Designing a small binder for a Cro/C1-type helix-turn-helix protein

The target is a protein containing a Cro/C1-type helix-turn-helix domain, a fold commonly used to bind DNA. The site lies toward its C-terminal end, on helices and connecting loops where hydrophobic side chains mix with polar and charged ones.

Target sequence: MFAQNIKKLRKQYGYTQTQMAEKLGVAKTTYASYEQDRRTPDTNIQNKIADLFETSLDALHGREKLNEVEVESLFFNHIEGLNELPKEEQDRIIQNLLEQGAFLVERSKRNNI

The starting binder has 81 residues and meets the site with its first helix, its fourth helix and a loop.

Starting binder: SEREFVFLLFRVFRIYVRAMEENPGLTSEEFYNYLKNDDDLYKELRKFLDEENVKELLERMDEEVRYFLRLRRRRRRRRRQ

Backbone model:
């Protein structure tokens, strides 16, 4: 469950195994072993993974749903280069899209009454 | 369904970014016409937005796409220096 969930989240975030290894401070072969379920990361590494994907250890271990993380992961997977920007600029772009989209949905509902 | 629309917004944004990279002179009207002739994406948008609001979404998105590309280009130049 854990190995499958981190692989899913990595792909949704658009990271390679090499990028994950660099972010976690481990060798690429070590990270690959986590996704193959050959090695279990220690608690420190598990917490770093949870922080990186903005989720909980319970979600990573399948004790909770990953729904909120899945939405954010899909956004990162669909926009090349967004993660290269400062966090503030990422958040501004995301928030503007969501706010403008929600406004137009509400207006369309009123127009169809 | 809120999640469905959010996912759709990000798909449209990504496609628009790629289209503008291939054709920097692309207008929101040209992109709208491209989508309108594409059965999958336009039909999905119409589940949530009427025709006029689809057009306005793309006009507003055009500004965000151009802003994003300027920021990304500026950041990539700094890394080359």
């Amino acid at each position: 469950m854990f190995a499958q969930n981190i692989k899913k989240l990595r792909k949704q975030y658009g990271y390679t195994q090499t990028q994950m290894a660099e972010k976690l401070g481990v060798a690429k072969t070590t990270y690959a072993s986590y996704e193959q379920d050959r090695r279990t990361p220690d608690t420190n590494i598990q917490n770093k993974i949870a922080d990186l994907f903005e989720t909980s250890l319970d979600a990573l271990h399948g004790r909770e749903k990953l729904n909120e993380v899945e939405v954010e992961s899909l956004f990162f997977n669909h926009i090349e280069g967004l993660n290269e920007l400062p966090k503030e600029e990422q958040d501004r772009i995301i928030q503007n899209l969501l706010e403008q989209g929600a406004f137009l949905v509400e207006r369309s509902k009123r127009n169809n009454i | 369904s809120e999640r469905e629309f959010v996912f759709l917004l990000f798909r449209v944004f990504r496609i628009y970014v790629r289209a503008m990279e291939e054709n920097p002179g692309l207008t929101s009207e040209e992109f709208y016409n491209y989508l309108k002739n594409d059965d999958d994406l336009y039909k999905e948008l119409r589940k949530f937005l009427d025709e006029e609001n689809v057009k306005e979404l793309l006009e507003r998105m055009d500004e965000e796409v151009r802003y994003f590309l300027r920021l990304r280009r500026r950041r990539r130049r700094r890394r080359r220096q």

All structures here are model-generated, and all effects on binding are predicted from them rather than measured. Each candidate carries replacements in the binder and is compared with the current lead, the best design so far.

Do Phe5 to Tyr and Asn53 to Gln together reduce the binder's affinity for the target?

Result: Yes, predicted affinity falls sharply. In the starting design, Phe5 in the first helix rests on the target's Gly101 and Val105, while Asn53 in the fourth touches its Leu104 and hydrogen-bonds to Arg107 and Ser108. The candidate cannot be placed reliably on the target, so contacts offer no explanation, and neither replacement can be singled out.

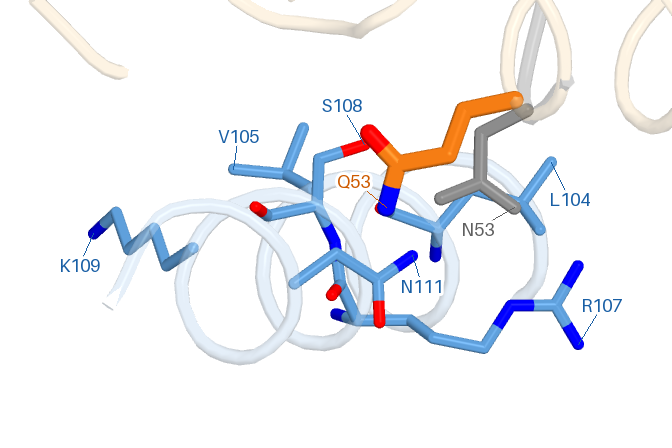
Asn53 to Gln, laid onto the earlier pose near the target's Leu104, Arg107 and Ser108, with the old side chain gray, the new one orange and target residues blue. Dashes in these pictures mark polar contacts in a single prediction; the discussion ignores those that don't recur across predictions.

Are Phe5 to Trp and Phe10 to Ala, both in the first helix, expected to increase affinity?

Result: Yes, an increase is expected, and this pair becomes the current lead. Trp5 still covers the target's Gly101 and Val105, where glycine's missing side chain can leave room for a broad ring. Ala10 gives up the target's Ile94, Leu97 and Leu98, keeps Phe75 and adds His78. The binder's Arg3 and Val6 now reach the target's Leu66, and Val6 also meets Leu74. Less bulk at position 10 may let the helix settle better, though the credit belongs to the pair.

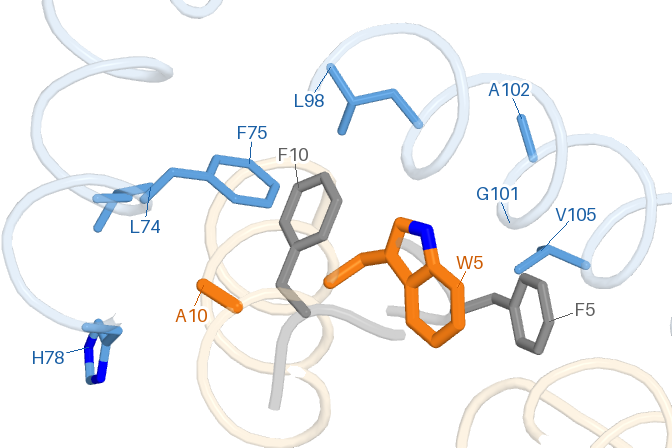
Phe5 to Trp and Phe10 to Ala, with the target's Phe75, His78, Gly101 and Val105.

Does the Asn53 to Trp variant hold on to the target more tightly?

Result: Seemingly not; its modelled grip loosens. Trp53 lies against the target's Leu104, Arg107 and Ser108 but lacks asparagine's hydrogen bonds. The binder's Asp50 also loses its hydrogen bond to the target's Asn111, and Glu56 its salt bridge to Arg107. A compact amide probably fits this polar patch better than a bulky ring.

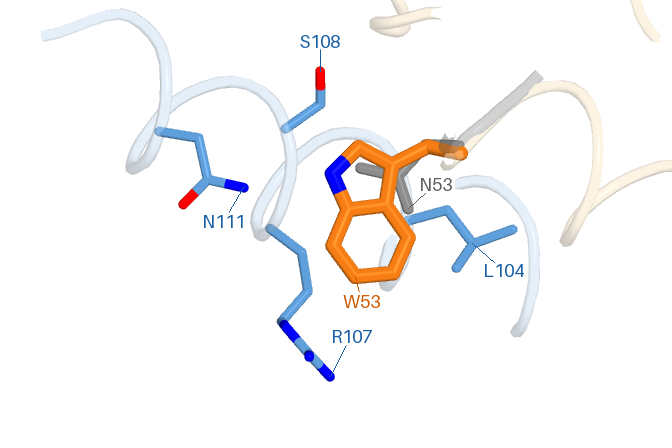
Asn53 to Trp beside the target's Leu104, Arg107, Ser108 and Asn111.

What is your call on Glu56 to Ser: keep, cut, or indifferent?

Result: Indifferent; predicted binding is about flat, and the lead retains Glu56. This fourth-helix position still touches the target's Leu104, and a hydrogen bond replaces the salt bridge to Arg107. The binder's Arg60 gains a hydrogen bond to the target's Gln100. The negative charge appears dispensable when other polar contacts stand in.

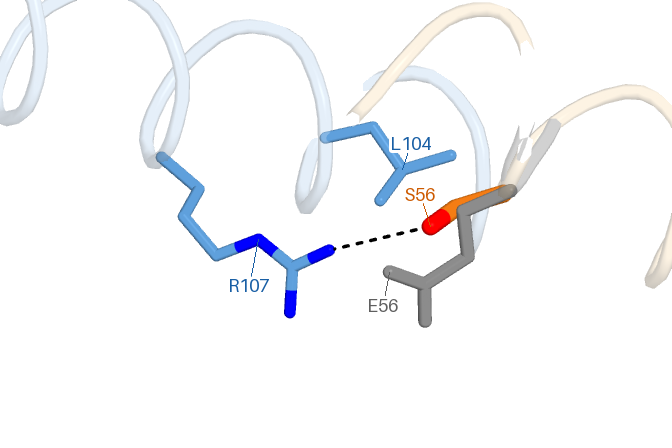
Glu56 to Ser beside the target's Leu104 and Arg107.

Does Phe68 to Trp make this a better binder?

Result: No, a worse one, by prediction. Phe68, in the fourth helix, sits among the target's Ile79, Gly81, Leu82, Leu85 and Ile93. Tryptophan keeps these partners and adds Glu80, but the binder's Arg72 loses hold of the target's Gly81 and Glu80 backbone, and Arg76 loses its salt bridge to Glu84. The larger ring may push these neighbors out of position.

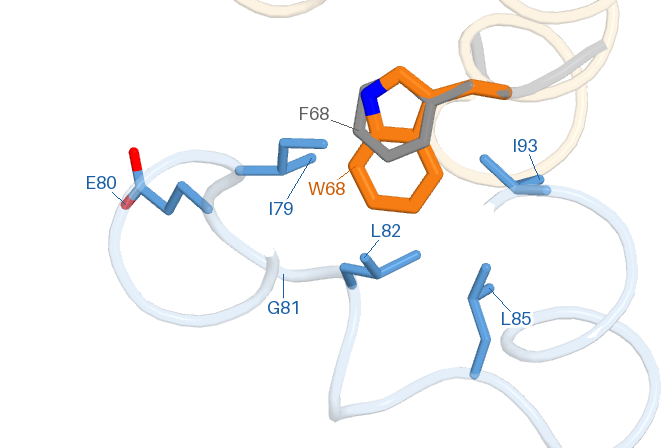
Phe68 to Trp among the target's Ile79, Glu80, Leu82, Leu85 and Ile93, with the old binder laid onto the new pose.

Do Asn53 to Gln and Leu71 to Val, both in the fourth helix, reduce affinity?

Result: Yes, predicted affinity drops steeply. Gln53 keeps the hydrogen bond to the target's Ser108 but loses Leu104 and Arg107, while the shorter Val71 keeps the target's Leu85 and loses Glu89. The binder's Asp50 loses its hydrogen bonds too, despite new contacts elsewhere. Both candidates with Gln53 fare very poorly, suggesting that its extra carbon misplaces the amide, although neither tests it alone.

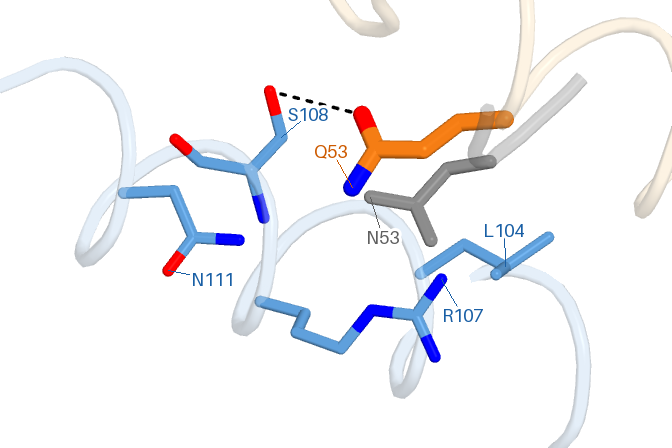
Asn53 to Gln with the target's Leu104, Arg107, Ser108 and Asn111.

Are Val6 to Ala and Leu9 to Asp expected to increase affinity?

Result: No; a decrease is expected. In the first helix, Val6 nestles against the target's Leu66, Leu74, Phe75 and Leu98, whereas alanine only grazes Leu98. Position 9 trades a leucine against the target's Leu98 for a carboxylate against Leu97. Losing hydrophobic contact and moving a charge from water onto an oily surface could each be costly.

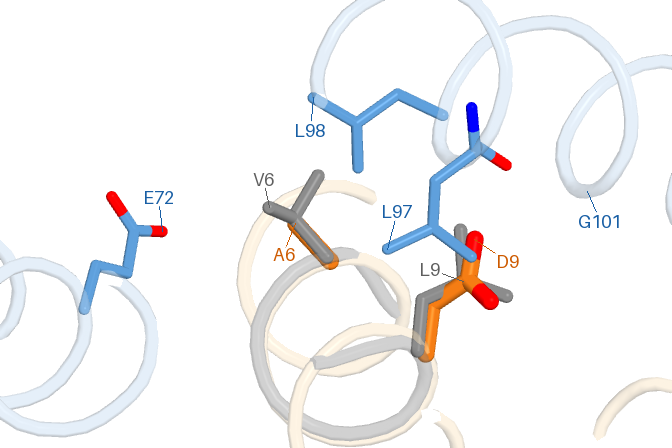
Val6 to Ala and Leu9 to Asp near the target's Leu97 and Leu98, with the old binder laid onto the new pose.

Does the Phe68 to Ser variant hold on more tightly?

Result: Seemingly not; its predicted grip weakens. Serine loses the target's Ile79 and Gly81 and only brushes Leu82, Leu85 and Ile93. The binder's Arg72 again loses its hydrogen bond to the target's Glu80 backbone. With larger and smaller residues both falling short, this hydrophobic pocket seems sized for phenylalanine.

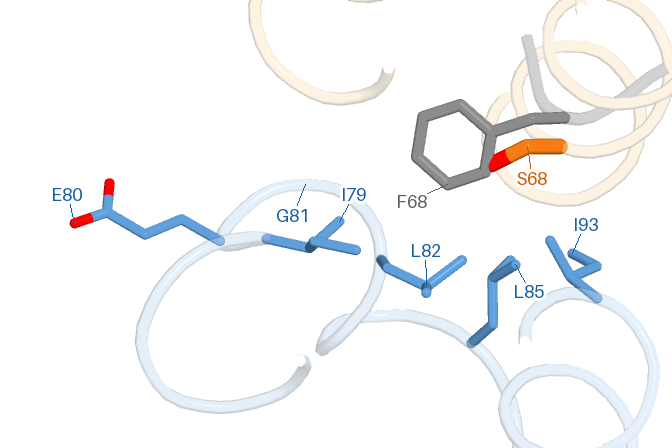
Phe68 to Ser among the target's Ile79, Leu82, Leu85 and Ile93.

Would you keep, cut, or shrug at Trp5 to His with Glu56 to Phe?

Result: Cut; predicted binding worsens. The smaller, more polar His5 leaves the target's Gly101 and scarcely meets Val105. Phe56 still touches the target's Leu104 but cannot pair with Arg107, and unlike serine it offers no hydrogen bond instead. Either loss could explain the decline.

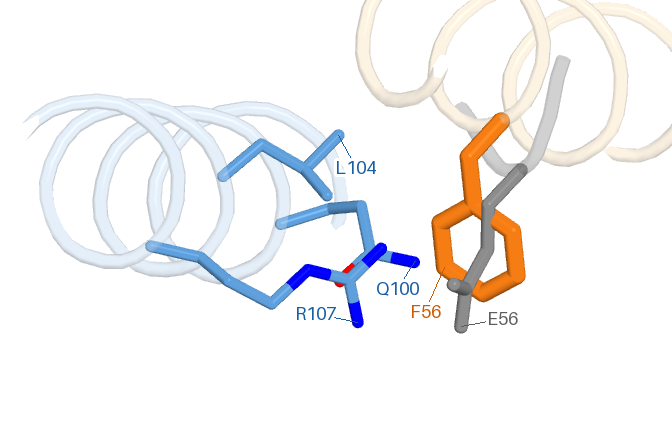
Glu56 to Phe near the target's Gln100, Leu104 and Arg107.

Do Leu9 to Pro and Glu56 to Gly make this a better binder?

Result: No, it is predicted to be worse. The binder shifts on the target, taking position 9 from the target's Leu98 to Gln100, Gly101 and Leu104. Gly56 has no lasting contact, and the binder's Trp5 comes away from the target's Gly101 and Val105. Proline lacks a backbone hydrogen-bond donor and glycine is very flexible, so either may unsettle its helix.

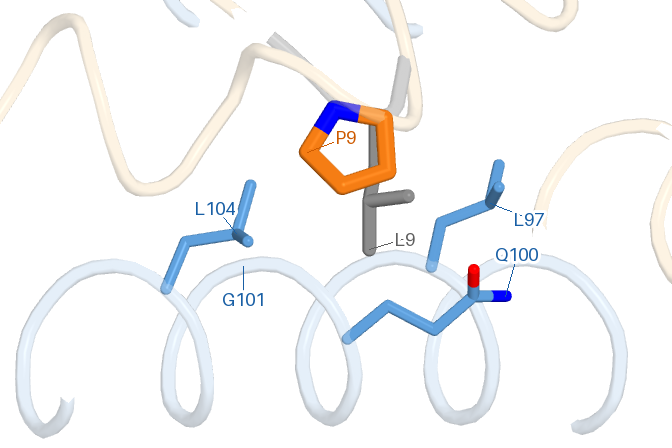
Leu9 to Pro near the target's Gln100, Gly101 and Leu104, with the old binder laid onto the new pose.

Do Ala10 to Tyr and Arg72 to Ala reduce affinity?

Result: Yes, computed affinity decreases. Tyr10 keeps the target's Phe75 and exchanges His78 for Ile79 and Ile94, but the binder moves, and its Arg3 and Val6 lose the target's Leu66. In the fourth helix, Ala72 gives up arginine's contacts with the target's Gly81 and Glu80 backbone and merely skims Leu85. Bulk at position 10 may again be propping the first helix away, though the lost arginine could matter as much.

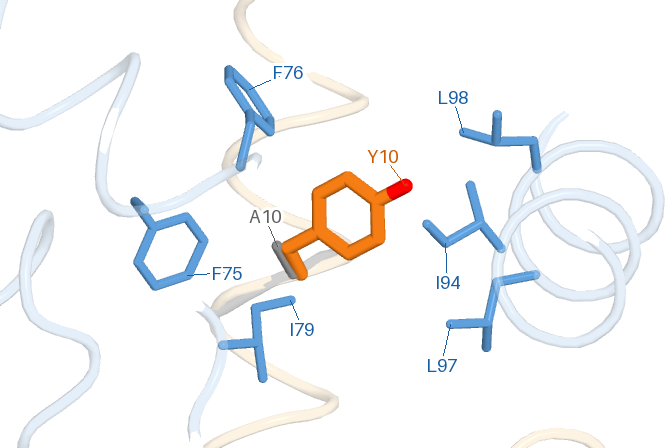
Ala10 to Tyr near the target's Phe75, Ile79 and Ile94, with the old binder laid onto the new pose.

Is Phe7 to Glu expected to increase affinity?

Result: Yes, a gain is expected, and the candidate becomes the current lead. Phe7, in the first helix, simply leans on the target's His78. Glutamate keeps that contact, adds a hydrogen bond to it and touches Leu74, which the binder's Arg3 now reaches too. Glutamate probably suits this spot because its carbon stem can lie against leucine while its tip accepts a hydrogen bond from histidine.

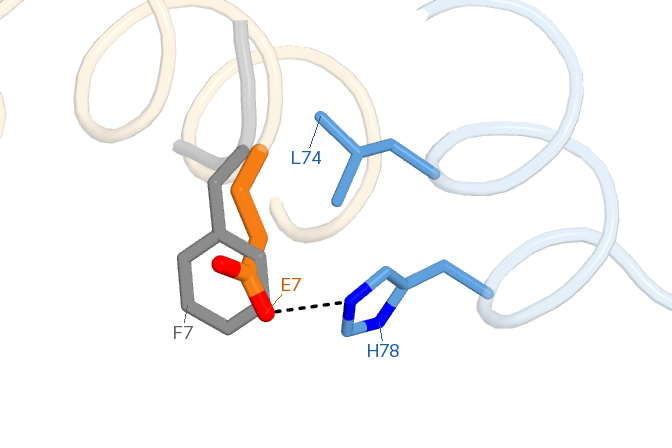
Phe7 to Glu beside the target's Leu74 and His78.

Does the variant with Asp50 to Pro and Glu52 to Asp hold on more tightly?

Result: Seemingly not; its modelled grip slackens. In the binder's loop, Asp50 hydrogen-bonds to the target's Asn111 and, through its backbone, to Ser108. Proline touches Ser108 but makes neither bond. The binder's Asn53 also loses its bond to Ser108 and swaps packing on the target's Leu104 for a hydrogen bond to that residue's backbone. Position 52, in the fourth helix, has no consistent target contact with either residue.

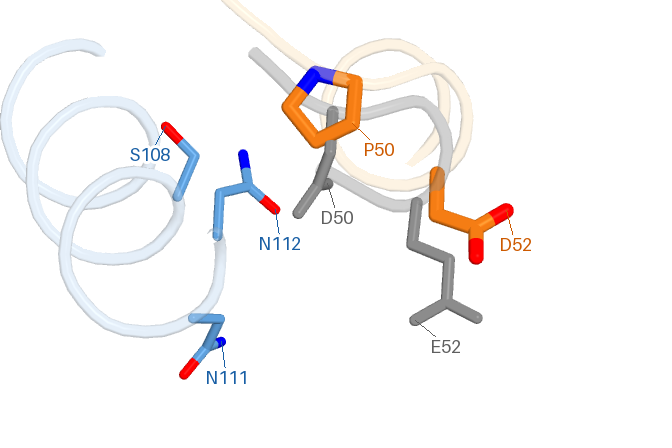
Asp50 to Pro and Glu52 to Asp, with the target's Ser108, Asn111 and Asn112.

What is your call on Asp50 to Pro alone: keep, cut, or indifferent?

Result: Cut; predicted binding worsens. The hydrogen bonds from position 50 to the target's Ser108 and Asn111 vanish again, so proline is enough to cause a decline. Its ring removes both the backbone donor and the carboxylate, which probably explains the loss.

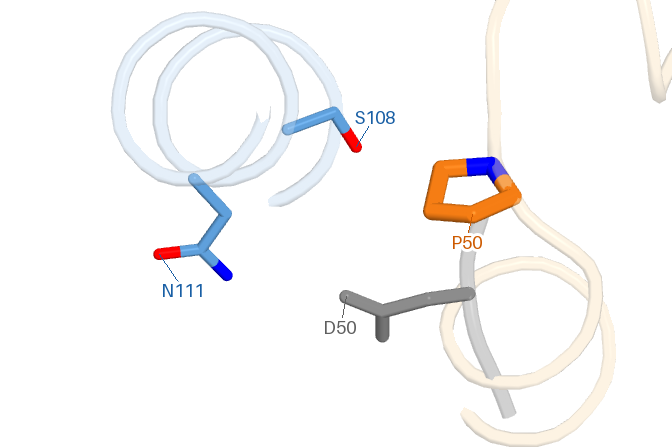
Asp50 to Pro beside the target's Ser108 and Asn111.

Do Arg14 to Gly and Glu64 to Ile make this a better binder?

Result: Yes, they are predicted to, and the pair becomes the current lead. In the first helix, Arg14 lies against the target's His78, while glycine hardly reaches His78 or Ile79. In the fourth, Ile64 gives up a salt bridge to the target's Arg92 and a hydrogen bond to Asn96, yet still rests on Asn96 and Leu97. The binder's Arg60 gains a hydrogen bond to the target's Gln100 and contact with Leu104. A hydrophobic neighbor may suit Leu97 better than a charged one, but neither replacement is tested alone.

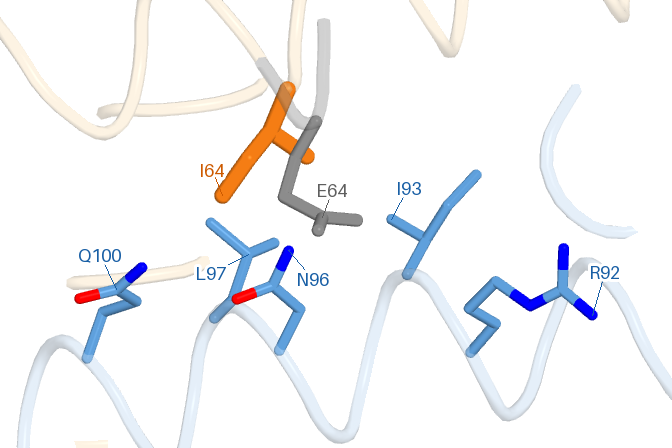
Glu64 to Ile near the target's Arg92, Asn96 and Leu97.

Does Phe13 to Met reduce affinity?

Result: No, predicted affinity seems steady, and the lead retains Phe13. Methionine keeps this first-helix position against the target's Ile79 and Leu97 and adds Ile93. Elsewhere, the binder's Arg72 gains a salt bridge to the target's Glu80, but its Glu21 comes near that same negative charge. A flexible hydrophobic chain appears to serve about as well as a ring.

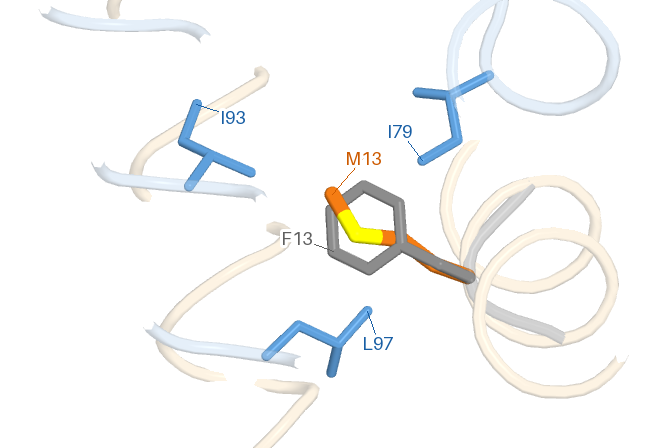
Phe13 to Met among the target's Ile79, Ile93 and Leu97.

Are Leu49 to Ala and Leu57 to Phe expected to increase affinity?

Result: No; a decrease is expected. In the loop, Ala49 keeps the target's Leu104 but loses Val105, and the binder's neighboring Asp50 lets go of the target's Ser108. In the fourth helix, Phe57 keeps Leu104 and adds the target's Gln100. The smaller residue may loosen the loop, or the larger one may crowd it away.

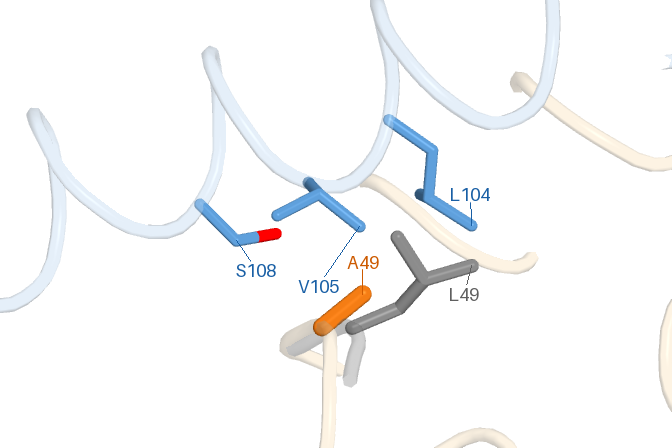
Leu49 to Ala near the target's Leu104, Val105 and Ser108.

The best design overall is the current lead, carrying Phe5 to Trp, Phe7 to Glu, Phe10 to Ala, Arg14 to Gly and Glu64 to Ile. It is predicted to bind far better than the starting design, and its interface is modelled with confidence.

Final binder: SEREWVELLARVFGIYVRAMEENPGLTSEEFYNYLKNDDDLYKELRKFLDEENVKELLERMDEIVRYFLRLRRRRRRRRRQ

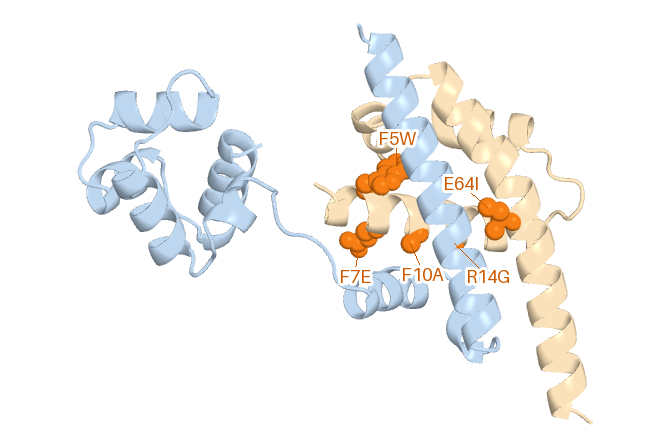
The whole final complex, with the target pale blue, the binder pale orange and side chains that differ from the start as orange spheres.

What does this target want? Along the binder's first helix, the predictions favor hydrophobic side chains at positions 6, 9 and 13, facing the target's Leu74, Phe75, Ile79, Leu97 and Leu98, and a glutamate at 7 to hydrogen-bond with its His78. They also favor Trp5 over the target's Gly101 and Val105 together with a small Ala10, and Gly14 together with Ile64, though each is supported only as a pair.

Further along the binder, they favor Phe68 in the pocket formed by the target's Ile79, Leu82, Leu85 and Ile93, and the short polar Asp50 and Asn53 facing its Arg107, Ser108 and Asn111. Position 56 accepts glutamate or serine. Evidence from paired replacements also supports retaining the binder's Leu49, Leu57, Leu71 and Arg72. The predictions argue against proline at 50, larger residues at 53, tryptophan or serine at 68 and, less certainly, a charge or proline at 9 or a bulky ring at 10.